# An antibody Fv against the transglycosylase RlpA

The starting design is an antibody Fv that sits on a loop-rich surface of RlpA, an endolytic peptidoglycan transglycosylase from Chromatiaceae. All structures and binding outcomes here are computed, not measured.

Target: MHRIPAILRSGALAALLVLPAAQVSAKVAPGDVQKGIASYYHDSLHGLPTASGTPYDKTRLSAAHKTLPLGTKVRVTDTATGKSIEVRINDRGPFIKGRIIDLSRAAAAKLDMLHKGLARVRVEILSVPGRRGS

Starting design: VH: EVQLVQSGAEVKKPGSSVKVSCKASGGIFTAYFYSWVRQAPGQGLEWMGVITPAIDKTNYAQKFQGRVTITADESTSTAYMELSSLRSEDTAVYYCARLVEDELKQLVVDYWGQGTLVTVSS VL: NFMLTQPHSVSESPGKTVTISCTRSSGSYKLKLAQWYQQRPGSAPTTVIYDKDKRPSGVPDRFSGSIDSSSNSASLTISGLKTEDEADYYCQSSSVSNLYLVFGGGTKLTVL

A model of the two together, with the target as the first chain:
Amino acid sequence: MHRIPAILRSGALAALLVLPAAQVSAKVAPGDVQKGIASYYHDSLHGLPTASGTPYDKTRLSAAHKTLPLGTKVRVTDTATGKSIEVRINDRGPFIKGRIIDLSRAAAAKLDMLHKGLARVRVEILSVPGRRGS
Amino acid sequence: EVQLVQSGAEVKKPGSSVKVSCKASGGIFTAYFYSWVRQAPGQGLEWMGVITPAIDKTNYAQKFQGRVTITADESTSTAYMELSSLRSEDTAVYYCARLVEDELKQLVVDYWGQGTLVTVSS
Amino acid sequence: NFMLTQPHSVSESPGKTVTISCTRSSGSYKLKLAQWYQQRPGSAPTTVIYDKDKRPSGVPDRFSGSIDSSSNSASLTISGLKTEDEADYYCQSSSVSNLYLVFGGGTKLTVL
């Protein structure tokens, strides 16, 4: 008659999901806009580690950005077509001149850019992790 | 023309520090990564760390964590590596390497510096 | 973190083909991409293969690279060996996302 209460197991695991206070850059806020070239991940990158600690999944709506906090949500709009998609930043890069964002394959497909490879885009910040009012 | 020109050879005593410079030309300095890789006599290449000058972010190999500092000065297009608490086993040629992110998100060295011999002798 | 393991040395005769292996230590992820560098005595290294199988401009097509997922390894193959190919060869993998490089221990190629 020596069962450990399930409450102790559940409570101990759930109580510590608070991340350390990460310094969010004061330079980024919801509503900020960046312009540049978007590309997307090559299929051979599927399953490789991202900066967020989760593998790149070509089927998810995600993106890489040089500096935006991981978990930032953005709207990416193709300036030629007006099509847009919302993605979360889970990776770093690209560090290629003129490129500001690399989209997952799924996100690039929704922008109809797979066969042209590149798109001129606006990137609007929608929410930043740890910011109040987001 | 791309060049990575490193500072000259140094002779150091154990316990001191060395700071090696790497002046880059032939491109936009902040478009690249700069890594330091050393090679002890008769040994292989040993990665020490890397800097991304565009965002001033570094990462160091665990072996050198706490002893190495890598910095970059955009105004002079120069990367630096400082290694403290020198020991005789730190005797090596120290290379700077310019890295490019390619389409498959690998960091590829496109140019190496000429190397800087640092000799640590008692 | 992971390691890349190479044979210490390999040798082969001129005109023949040699393959240099580079095996990733076990872990959650497979080796999918690798770079290869050639270093002649007294010189800085130079890139001969990147992204597993691509050659920089000026590298002869007798240099080729591959990945074998079943053995978790990369290979550099040099066909039509020339005496000038005698050098040390290093494999390398990297992460832009996590900002690190890993080099193999190096392989001395002797052309006899």
């Amino acid at each position: 008659m020596h069962r450990i209460p399930a409450i102790l197991r559940s409570g101990a695991l759930a109580a510590l999901l608070v991340l350390p206070a990460a310094q969010v850059s004061a330079k980024v806020a919801p509503g900020d806009v960046q312009k540049g070239i978007a590309s997307y991940y090559h299929d051979s990158l599927h399953g490789l580690p991202t900066a967020s600690g989760t593998p790149y999944d070509k089927t998810r709506l995600s993106a890489a950005h040089k500096t935006l906090p991981l978990g930032t949500k953005v709207r990416v709009t193709d300036t030629a077509t007006g099509k847009s998609i919302e993605v979360r930043i889970n990776d770093r890069g690209p560090f290629i001149k003129g490129r500001i964002i690399d989209l997952s394959r799924a996100a690039a497909a929704k922008l109809d850019m797979l066969h042209k490879g590149l798109a001129r885009v606006r990137v609007e910040i929608l929410s930043v992790p740890g910011r109040r009012g987001s | 023309e791309v060049q990575l020109v490193q500072s000259g050879a140094e002779v150091k005593k154990p316990g001191s520090s060395v700071k090696v410079s790497c002046k880059a030309s032939g491109g936009i300095f902040t478009a690249y990564f700069y890594s330091w890789v050393r090679q002890a006599p008769g040994q292989g290449l040993e990665w020490m760390g890397v800097i991304t000058p565009a965002i001033d972010k570094t990462n160091y190999a665990q072996k050198f964590q706490g002893r190495v500092t890598i910095t970059a000065d955009e105004s002079t297009s120069t990367a630096y590596m400082e290694l403290s608490s020198l020991r005789s086993e730190d005797t090596a040629v120290y290379y700077c390497a310019r890295l490019v992110e390619d389409e498959l998100k690998q960091l590829v060295v496109d140019y190496w510096g000429q190397g800087t011999l640092v000799t640590v002798s008692s | 973190n992971f390691m890349l393991t190479q044979p210490h040395s390999v040798s082969e005769s001129p005109g023949k083909t040699v393959t240099i292996s580079c095996t990733r230590s076990s872990g959650s992820y497979k080796l999918k991409l690798a770079q290869w560098y050639q270093q002649r005595p007294g010189s800085a290294p130079t890139t001969v293969i990147y992204d597993k199988d691509k050659r920089p401009s000026g590298v002869p097509d007798r240099f080729s690279g591959s990945i074998d997922s079943s053995s978790n390894s990369a290979s550099l193959t040099i066909s039509g060996l020339k005496t000038e190919d005698e050098a040390d060869y290093y494999c390398q993998s990297s992460s832009v996302s996590n900002l690190y490089l890993v080099f193999g221990g190096g392989t001395k190629l002797t052309v006899l």

Numbering runs sequentially along each chain. Heavy-chain Phe33, Thr52 and Ile55 and light-chain Val96 gather around target Phe95. CDR-H3 reaches target His42 and Asp102, while the light chain lies along the target stretch from His46 to Pro55.

## CDR-H3 and the neighbouring loops

What does heavy-chain E103N + L104T do? Glu103 forms a salt bridge with target Arg99, and Leu104 rests against target His42.

Prediction: The mutant is expected to be a far weaker binder than the start, with no reliable pose. Losing the charge pair, the nonpolar cover or both could be responsible.

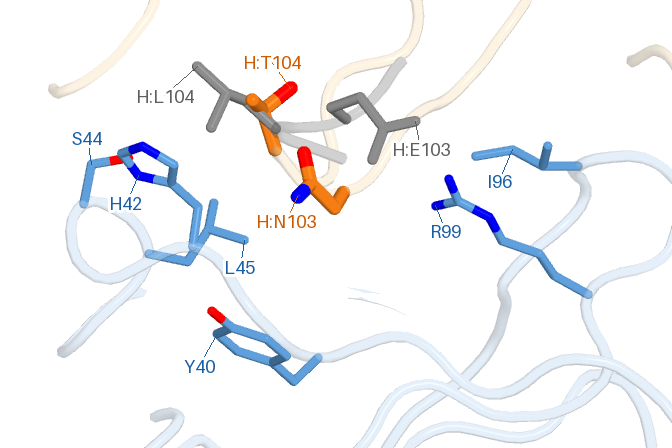
Heavy-chain E103N + L104T, with old side chains gray, new ones orange and target residues, including His42 and Arg99, blue. Throughout, dashed lines are the polar contacts of just the one model drawn; the discussion ignores those that don't recur across predictions.

How does light-chain L33H + S97R fare? Leu33 grazes target Leu45; Ser97 touches target Thr50 and Ala51 and hydrogen-bonds to target Asp91.

Prediction: The modelled interface deteriorates sharply, and placement becomes uncertain. Arginine may be too long for the serine's niche, though its effect is not isolated.

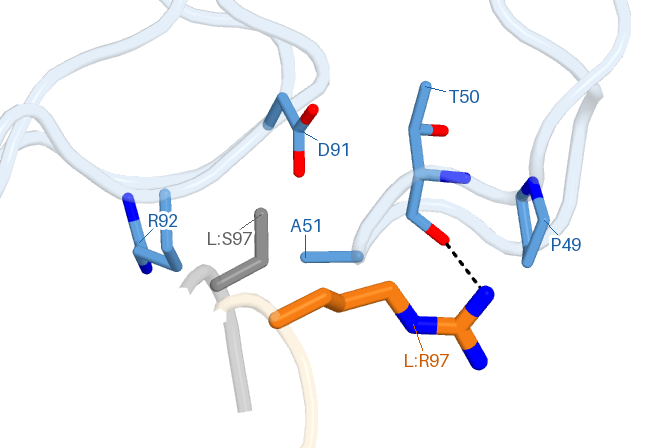
Light-chain S97R near target Thr50, Ala51 and Asp91.

What about heavy-chain E103L with light-chain Y29F + S97E? Glu103 pairs with target Arg99, Tyr29 lies against target Pro49 and Pro55, and Ser97 bonds to target Asp91.

Prediction: This is predicted to be very harmful. No dependable pose emerges, but glutamate could repel target Asp91, and leucine cannot keep the salt bridge.

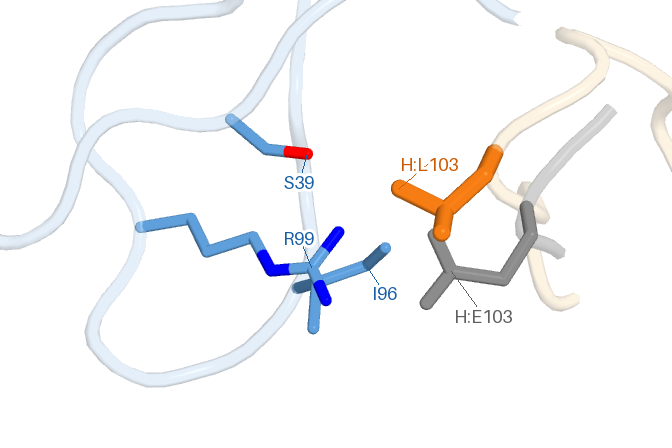
Heavy-chain E103L near target Ile96 and Arg99.

And heavy-chain E103L with light-chain S97L, replacing the same partners of target Arg99 and Asp91?

Prediction: A much weaker binder is expected, its position unresolved. Both leucines remove polar groups that these charged target residues probably favor.

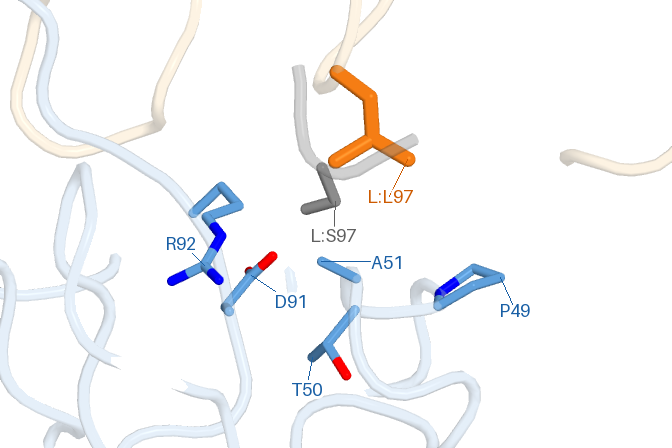
Light-chain S97L near target Thr50 and Asp91.

What happens with heavy-chain I55H alone? Ile55 contacts target Thr67 and Phe95.

Prediction: The substitution is predicted to be severely harmful, leaving no trustworthy pose. A flat, polar ring may fit poorly where a branched hydrocarbon sits.

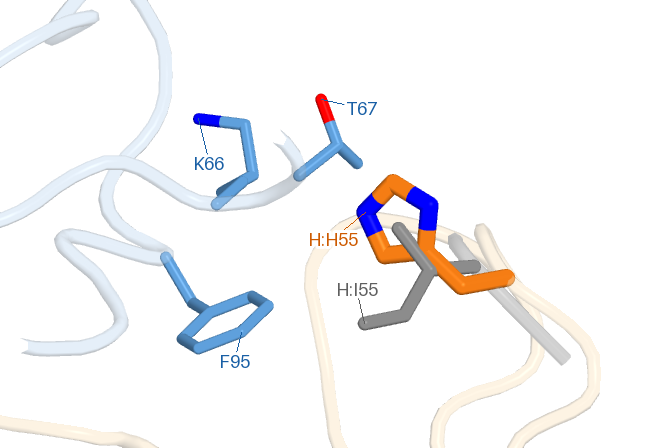
Heavy-chain I55H near target Lys66, Thr67 and Phe95.

What follows from heavy-chain E101M + K105Y with light-chain L33W? Glu101 touches target Pro94 and bonds to the target Phe95 backbone. Lys105 lies along target Tyr41 and Leu45 and pairs with target Asp102; Leu33 brushes target Leu45.

Prediction: The modelled interface deteriorates greatly, with no settled pose, perhaps because the hydrogen bond and salt bridge are forfeited. The start remains the running best.

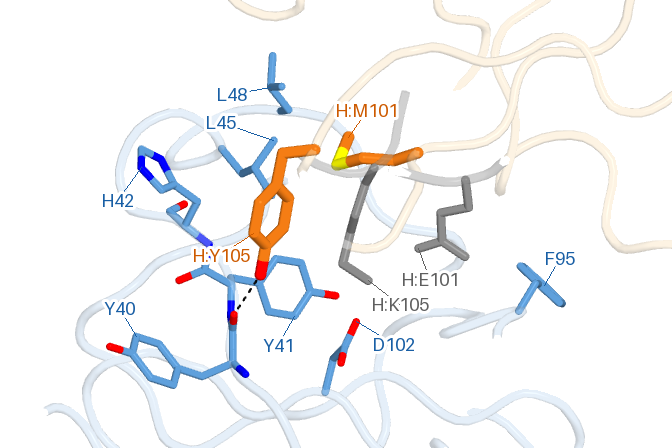
Heavy-chain E101M + K105Y near target Tyr41, Phe95 and Asp102.

## Around target Phe95, His42 and their flanks

How does heavy-chain F33L + T52V + L104Y compare? Phe33 and Thr52 meet target Phe95, and Leu104 meets target His42.

Prediction: The modelled interface improves greatly, and this mutant becomes the running best. The new residues keep those partners, but the pose shifts. Heavy-chain Ala31 reaches target Lys97, light-chain Leu99 reaches target Phe95, and heavy-chain Ile55 trades target Phe95 for Lys66. A better nonpolar fit around Phe95 is plausible, though this mutant alone cannot apportion credit.

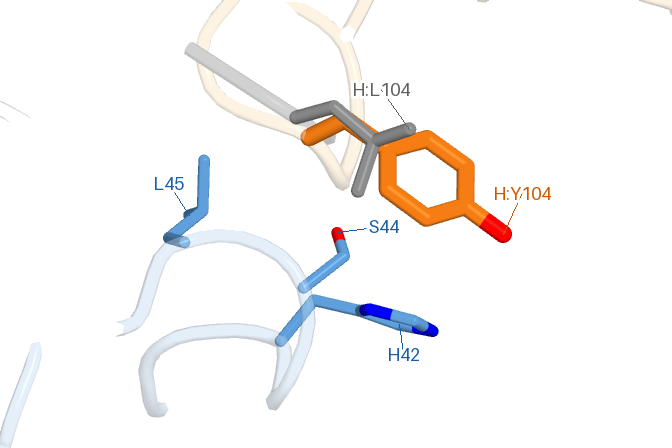
Heavy-chain L104Y near target His42, Ser44 and Leu45.

What is the effect of heavy-chain I28L + A31R + Y104D? Ile28 and Ala31 touch target Lys97, while Tyr104 covers target His42.

Prediction: Binding is expected to be far weaker, with no clear placement. Arginine may repel the lysine, and aspartate offers the histidine little packing surface.

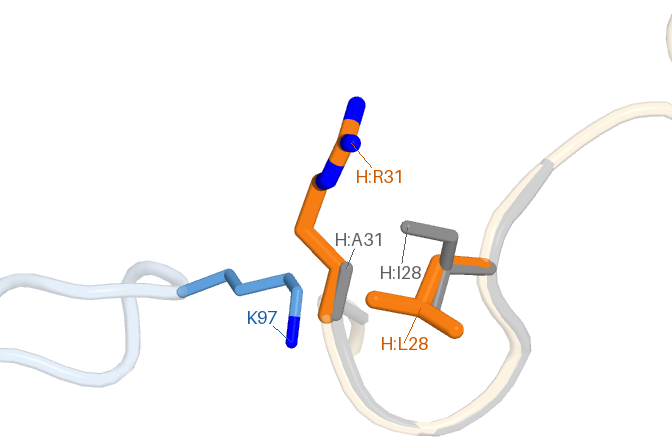
Heavy-chain I28L + A31R near target Lys97.

What does light-chain Y29G + N98Q change? Tyr29 now rests on target Leu48 and Pro49; Asn98 skims target Thr50 and Ala51.

Prediction: The pair is predicted to be highly harmful, and the pose is uncertain. Glycine removes the ring and may loosen the loop, although glutamine could contribute.

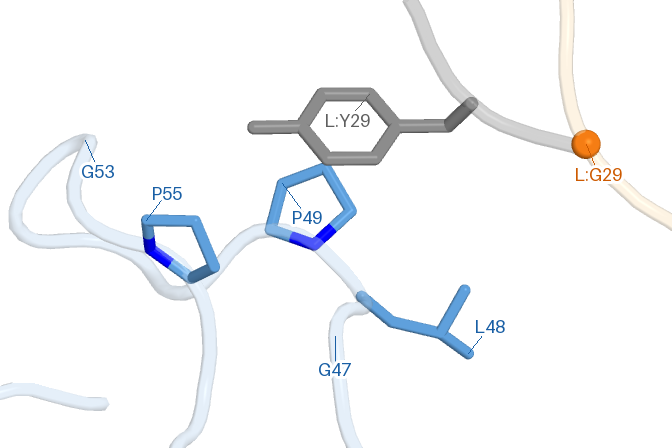
Light-chain Y29G near target Leu48 and Pro49.

What if heavy-chain V52T restores threonine where Val52 touches target Phe95?

Prediction: The modelled interface deteriorates steeply and loses its defined pose. The two residues are similar in shape, so a hydroxyl replacing a methyl beside the ring is the likely cause. Val52 therefore matters individually in this background.

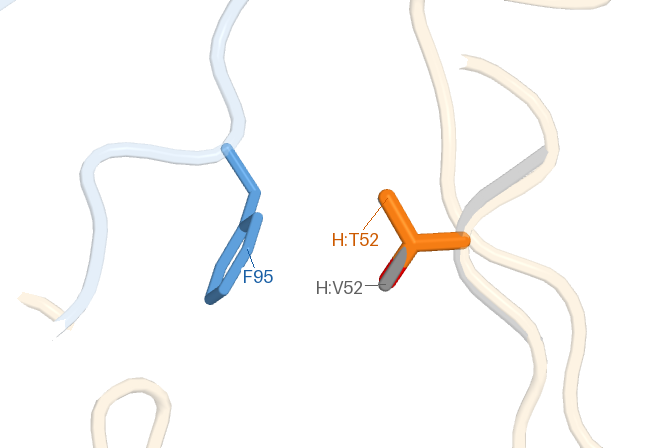
Heavy-chain V52T beside target Phe95.

## The light-chain loops and CDR-H2

What comes of light-chain L33Y? In the running best, this leucine has no consistent target contact.

Prediction: The substitution is predicted to be helpful and is carried forward. Tyr33 presses against target Ser44 and hydrogen-bonds to it, probably thanks to its reach and hydroxyl. Histidine and tryptophan appear here only alongside other substitutions, so their own effects are unknown.

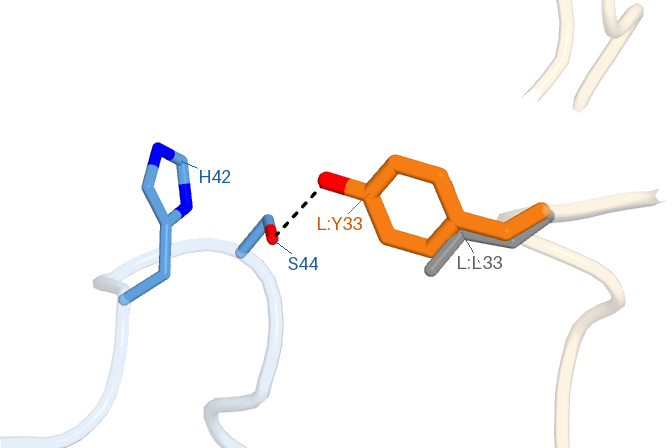
Light-chain L33Y near target His42 and Ser44.

How about heavy-chain K57D with light-chain V96W? Lys57 sits near the similarly charged target Arg92, and Val96 contacts target Phe95.

Prediction: This mutant is expected to bind much more weakly and cannot be placed reliably. The charge reversal looks attractive, but tryptophan may overcrowd Phe95; the effects cannot be separated.

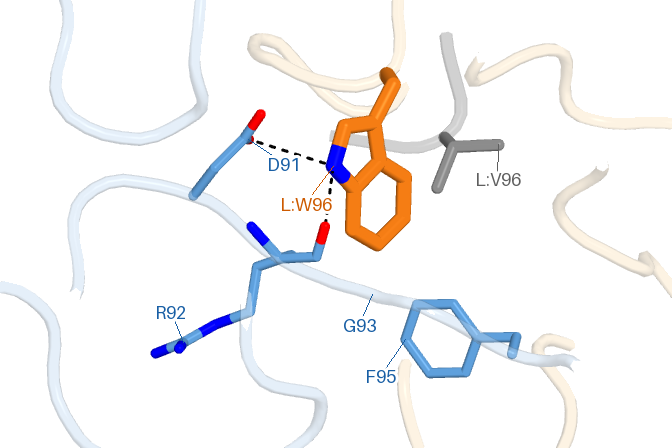
Light-chain V96W near target Arg92 and Phe95.

What does heavy-chain V52A + I55M do? Val52 meets target Phe95, and Ile55 lies against target Lys66 and Thr67.

Prediction: It is predicted to be very harmful, with no firm pose. Alanine may leave a gap, and flexible methionine may not reproduce isoleucine's shape.

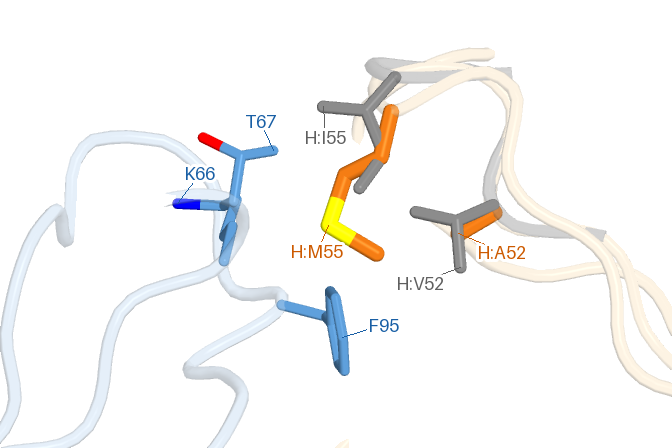
Heavy-chain V52A + I55M near target Lys66, Thr67 and Phe95.

## Along target Pro94 to Lys97

What results from heavy-chain I55N + E101V with light-chain Y29F? Ile55 touches target Lys66 and Thr67, and Tyr29 target Leu48 and Pro49. Glu101 contacts target Pro94, Ile96 and the Phe95 backbone, near the like charge of target Asp102.

Prediction: The modelled interface deteriorates badly, and the Fv sits differently. Asn55 bonds to the target Gly47 backbone, Val101 meets target Leu48, and Phe29 has no lasting partner. Losing Glu101's hydrogen bond may outweigh any relief from repulsion.

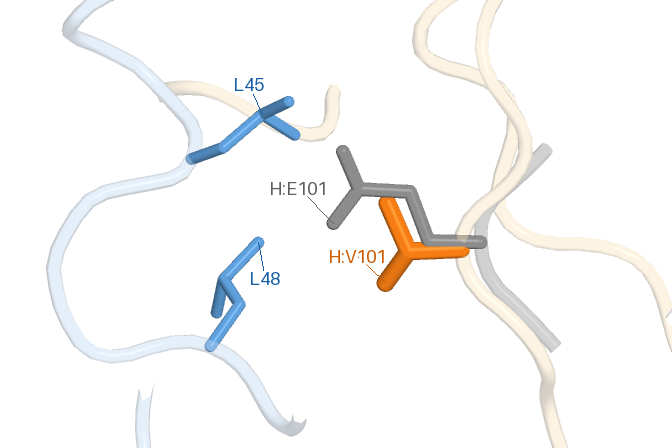
Heavy-chain E101V near target Leu45 and Leu48.

How does heavy-chain A31D + D102T fare? Ala31 touches target Lys97, while heavy-chain Asp102 has no regular target partner.

Prediction: A stronger binder is expected, and both substitutions join the running best. Asp31 keeps the Lys97 contact and adds a salt bridge; Thr102 just grazes target Ile96. As the pose shifts, light-chain Lys32 bonds to the target His46 backbone and heavy-chain Ile28 leaves Lys97. The salt bridge is a plausible cause, but neither substitution is tested alone.

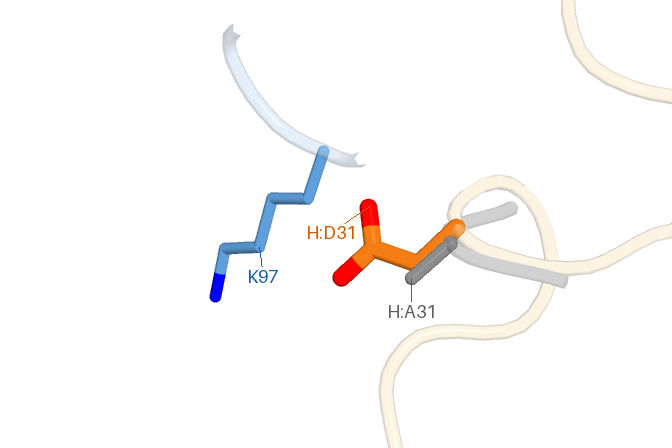
Heavy-chain A31D beside target Lys97.

What about heavy-chain E101L with light-chain Y29W? Glu101 bonds to the target Phe95 backbone, and Tyr29 spans target Gly47, Leu48 and Pro49.

Prediction: Together they are predicted to be strongly harmful, leaving the pose in doubt. Leucine's side chain cannot hydrogen-bond, and tryptophan may be too bulky.

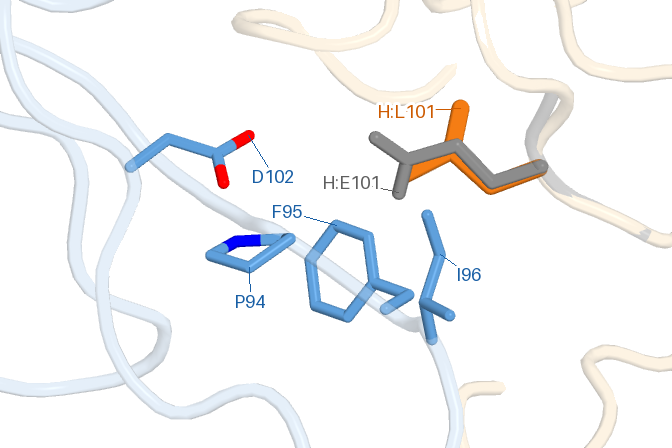
Heavy-chain E101L near target Pro94, Phe95 and Ile96.

What happens with heavy-chain K105R and light-chain S97R? Lys105 contacts target Tyr41, Leu45 and Asp102; Ser97 contacts target Thr50 and Asp91.

Prediction: A far weaker binder is expected, without a convincing pose. Both arginines could face aspartates, so shape seems a likelier problem than charge.

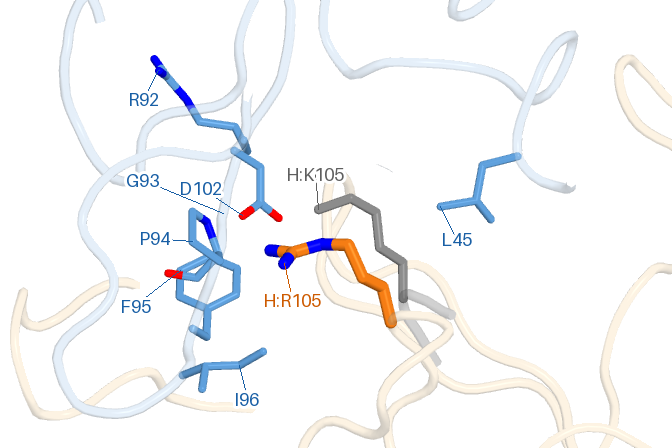
Heavy-chain K105R near target Leu45, Phe95 and Asp102.

## The whole interface

The overall best carries heavy-chain A31D + F33L + T52V + D102T + L104Y and light-chain L33Y. Its interface is confidently modelled, and it is expected to be a far stronger binder than the start.

Final design: VH: EVQLVQSGAEVKKPGSSVKVSCKASGGIFTDYLYSWVRQAPGQGLEWMGVIVPAIDKTNYAQKFQGRVTITADESTSTAYMELSSLRSEDTAVYYCARLVETEYKQLVVDYWGQGTLVTVSS VL: NFMLTQPHSVSESPGKTVTISCTRSSGSYKLKYAQWYQQRPGSAPTTVIYDKDKRPSGVPDRFSGSIDSSSNSASLTISGLKTEDEADYYCQSSSVSNLYLVFGGGTKLTVL

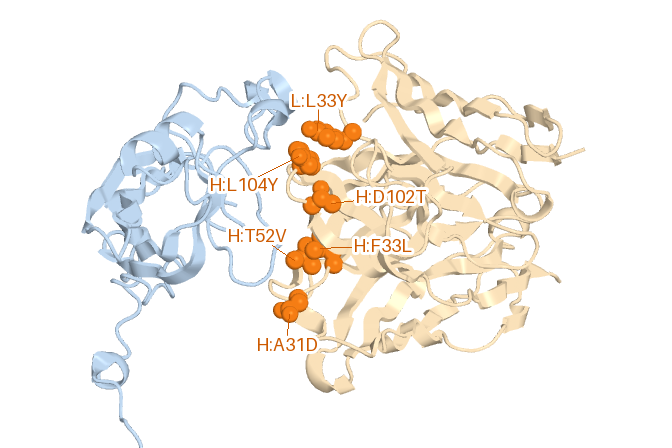
The final complex, with the target pale blue, the binder pale orange and side chains differing from the start as orange spheres.

The predictions favor aliphatic side chains around target Phe95: heavy-chain Leu33 and Val52 and light-chain Val96 and Leu99, with the clearest evidence for Val52. Nearby, heavy-chain Ile55 is preferred to histidine. Light-chain Tyr33 suits target Ser44. With less direct support, heavy-chain Tyr104 suits target His42, and light-chain Tyr29 suits target Gly47 to Pro49.

The favored polar contacts, judged from combined substitutions, link heavy-chain Asp31 to target Lys97, heavy-chain Lys105 to target Asp102, heavy-chain Glu101 to the target Phe95 backbone, and small light-chain Ser97 to target Asp91. The predictions argue against removing these partners, enlarging the serine, or adding polarity or bulk around the Phe95 ring.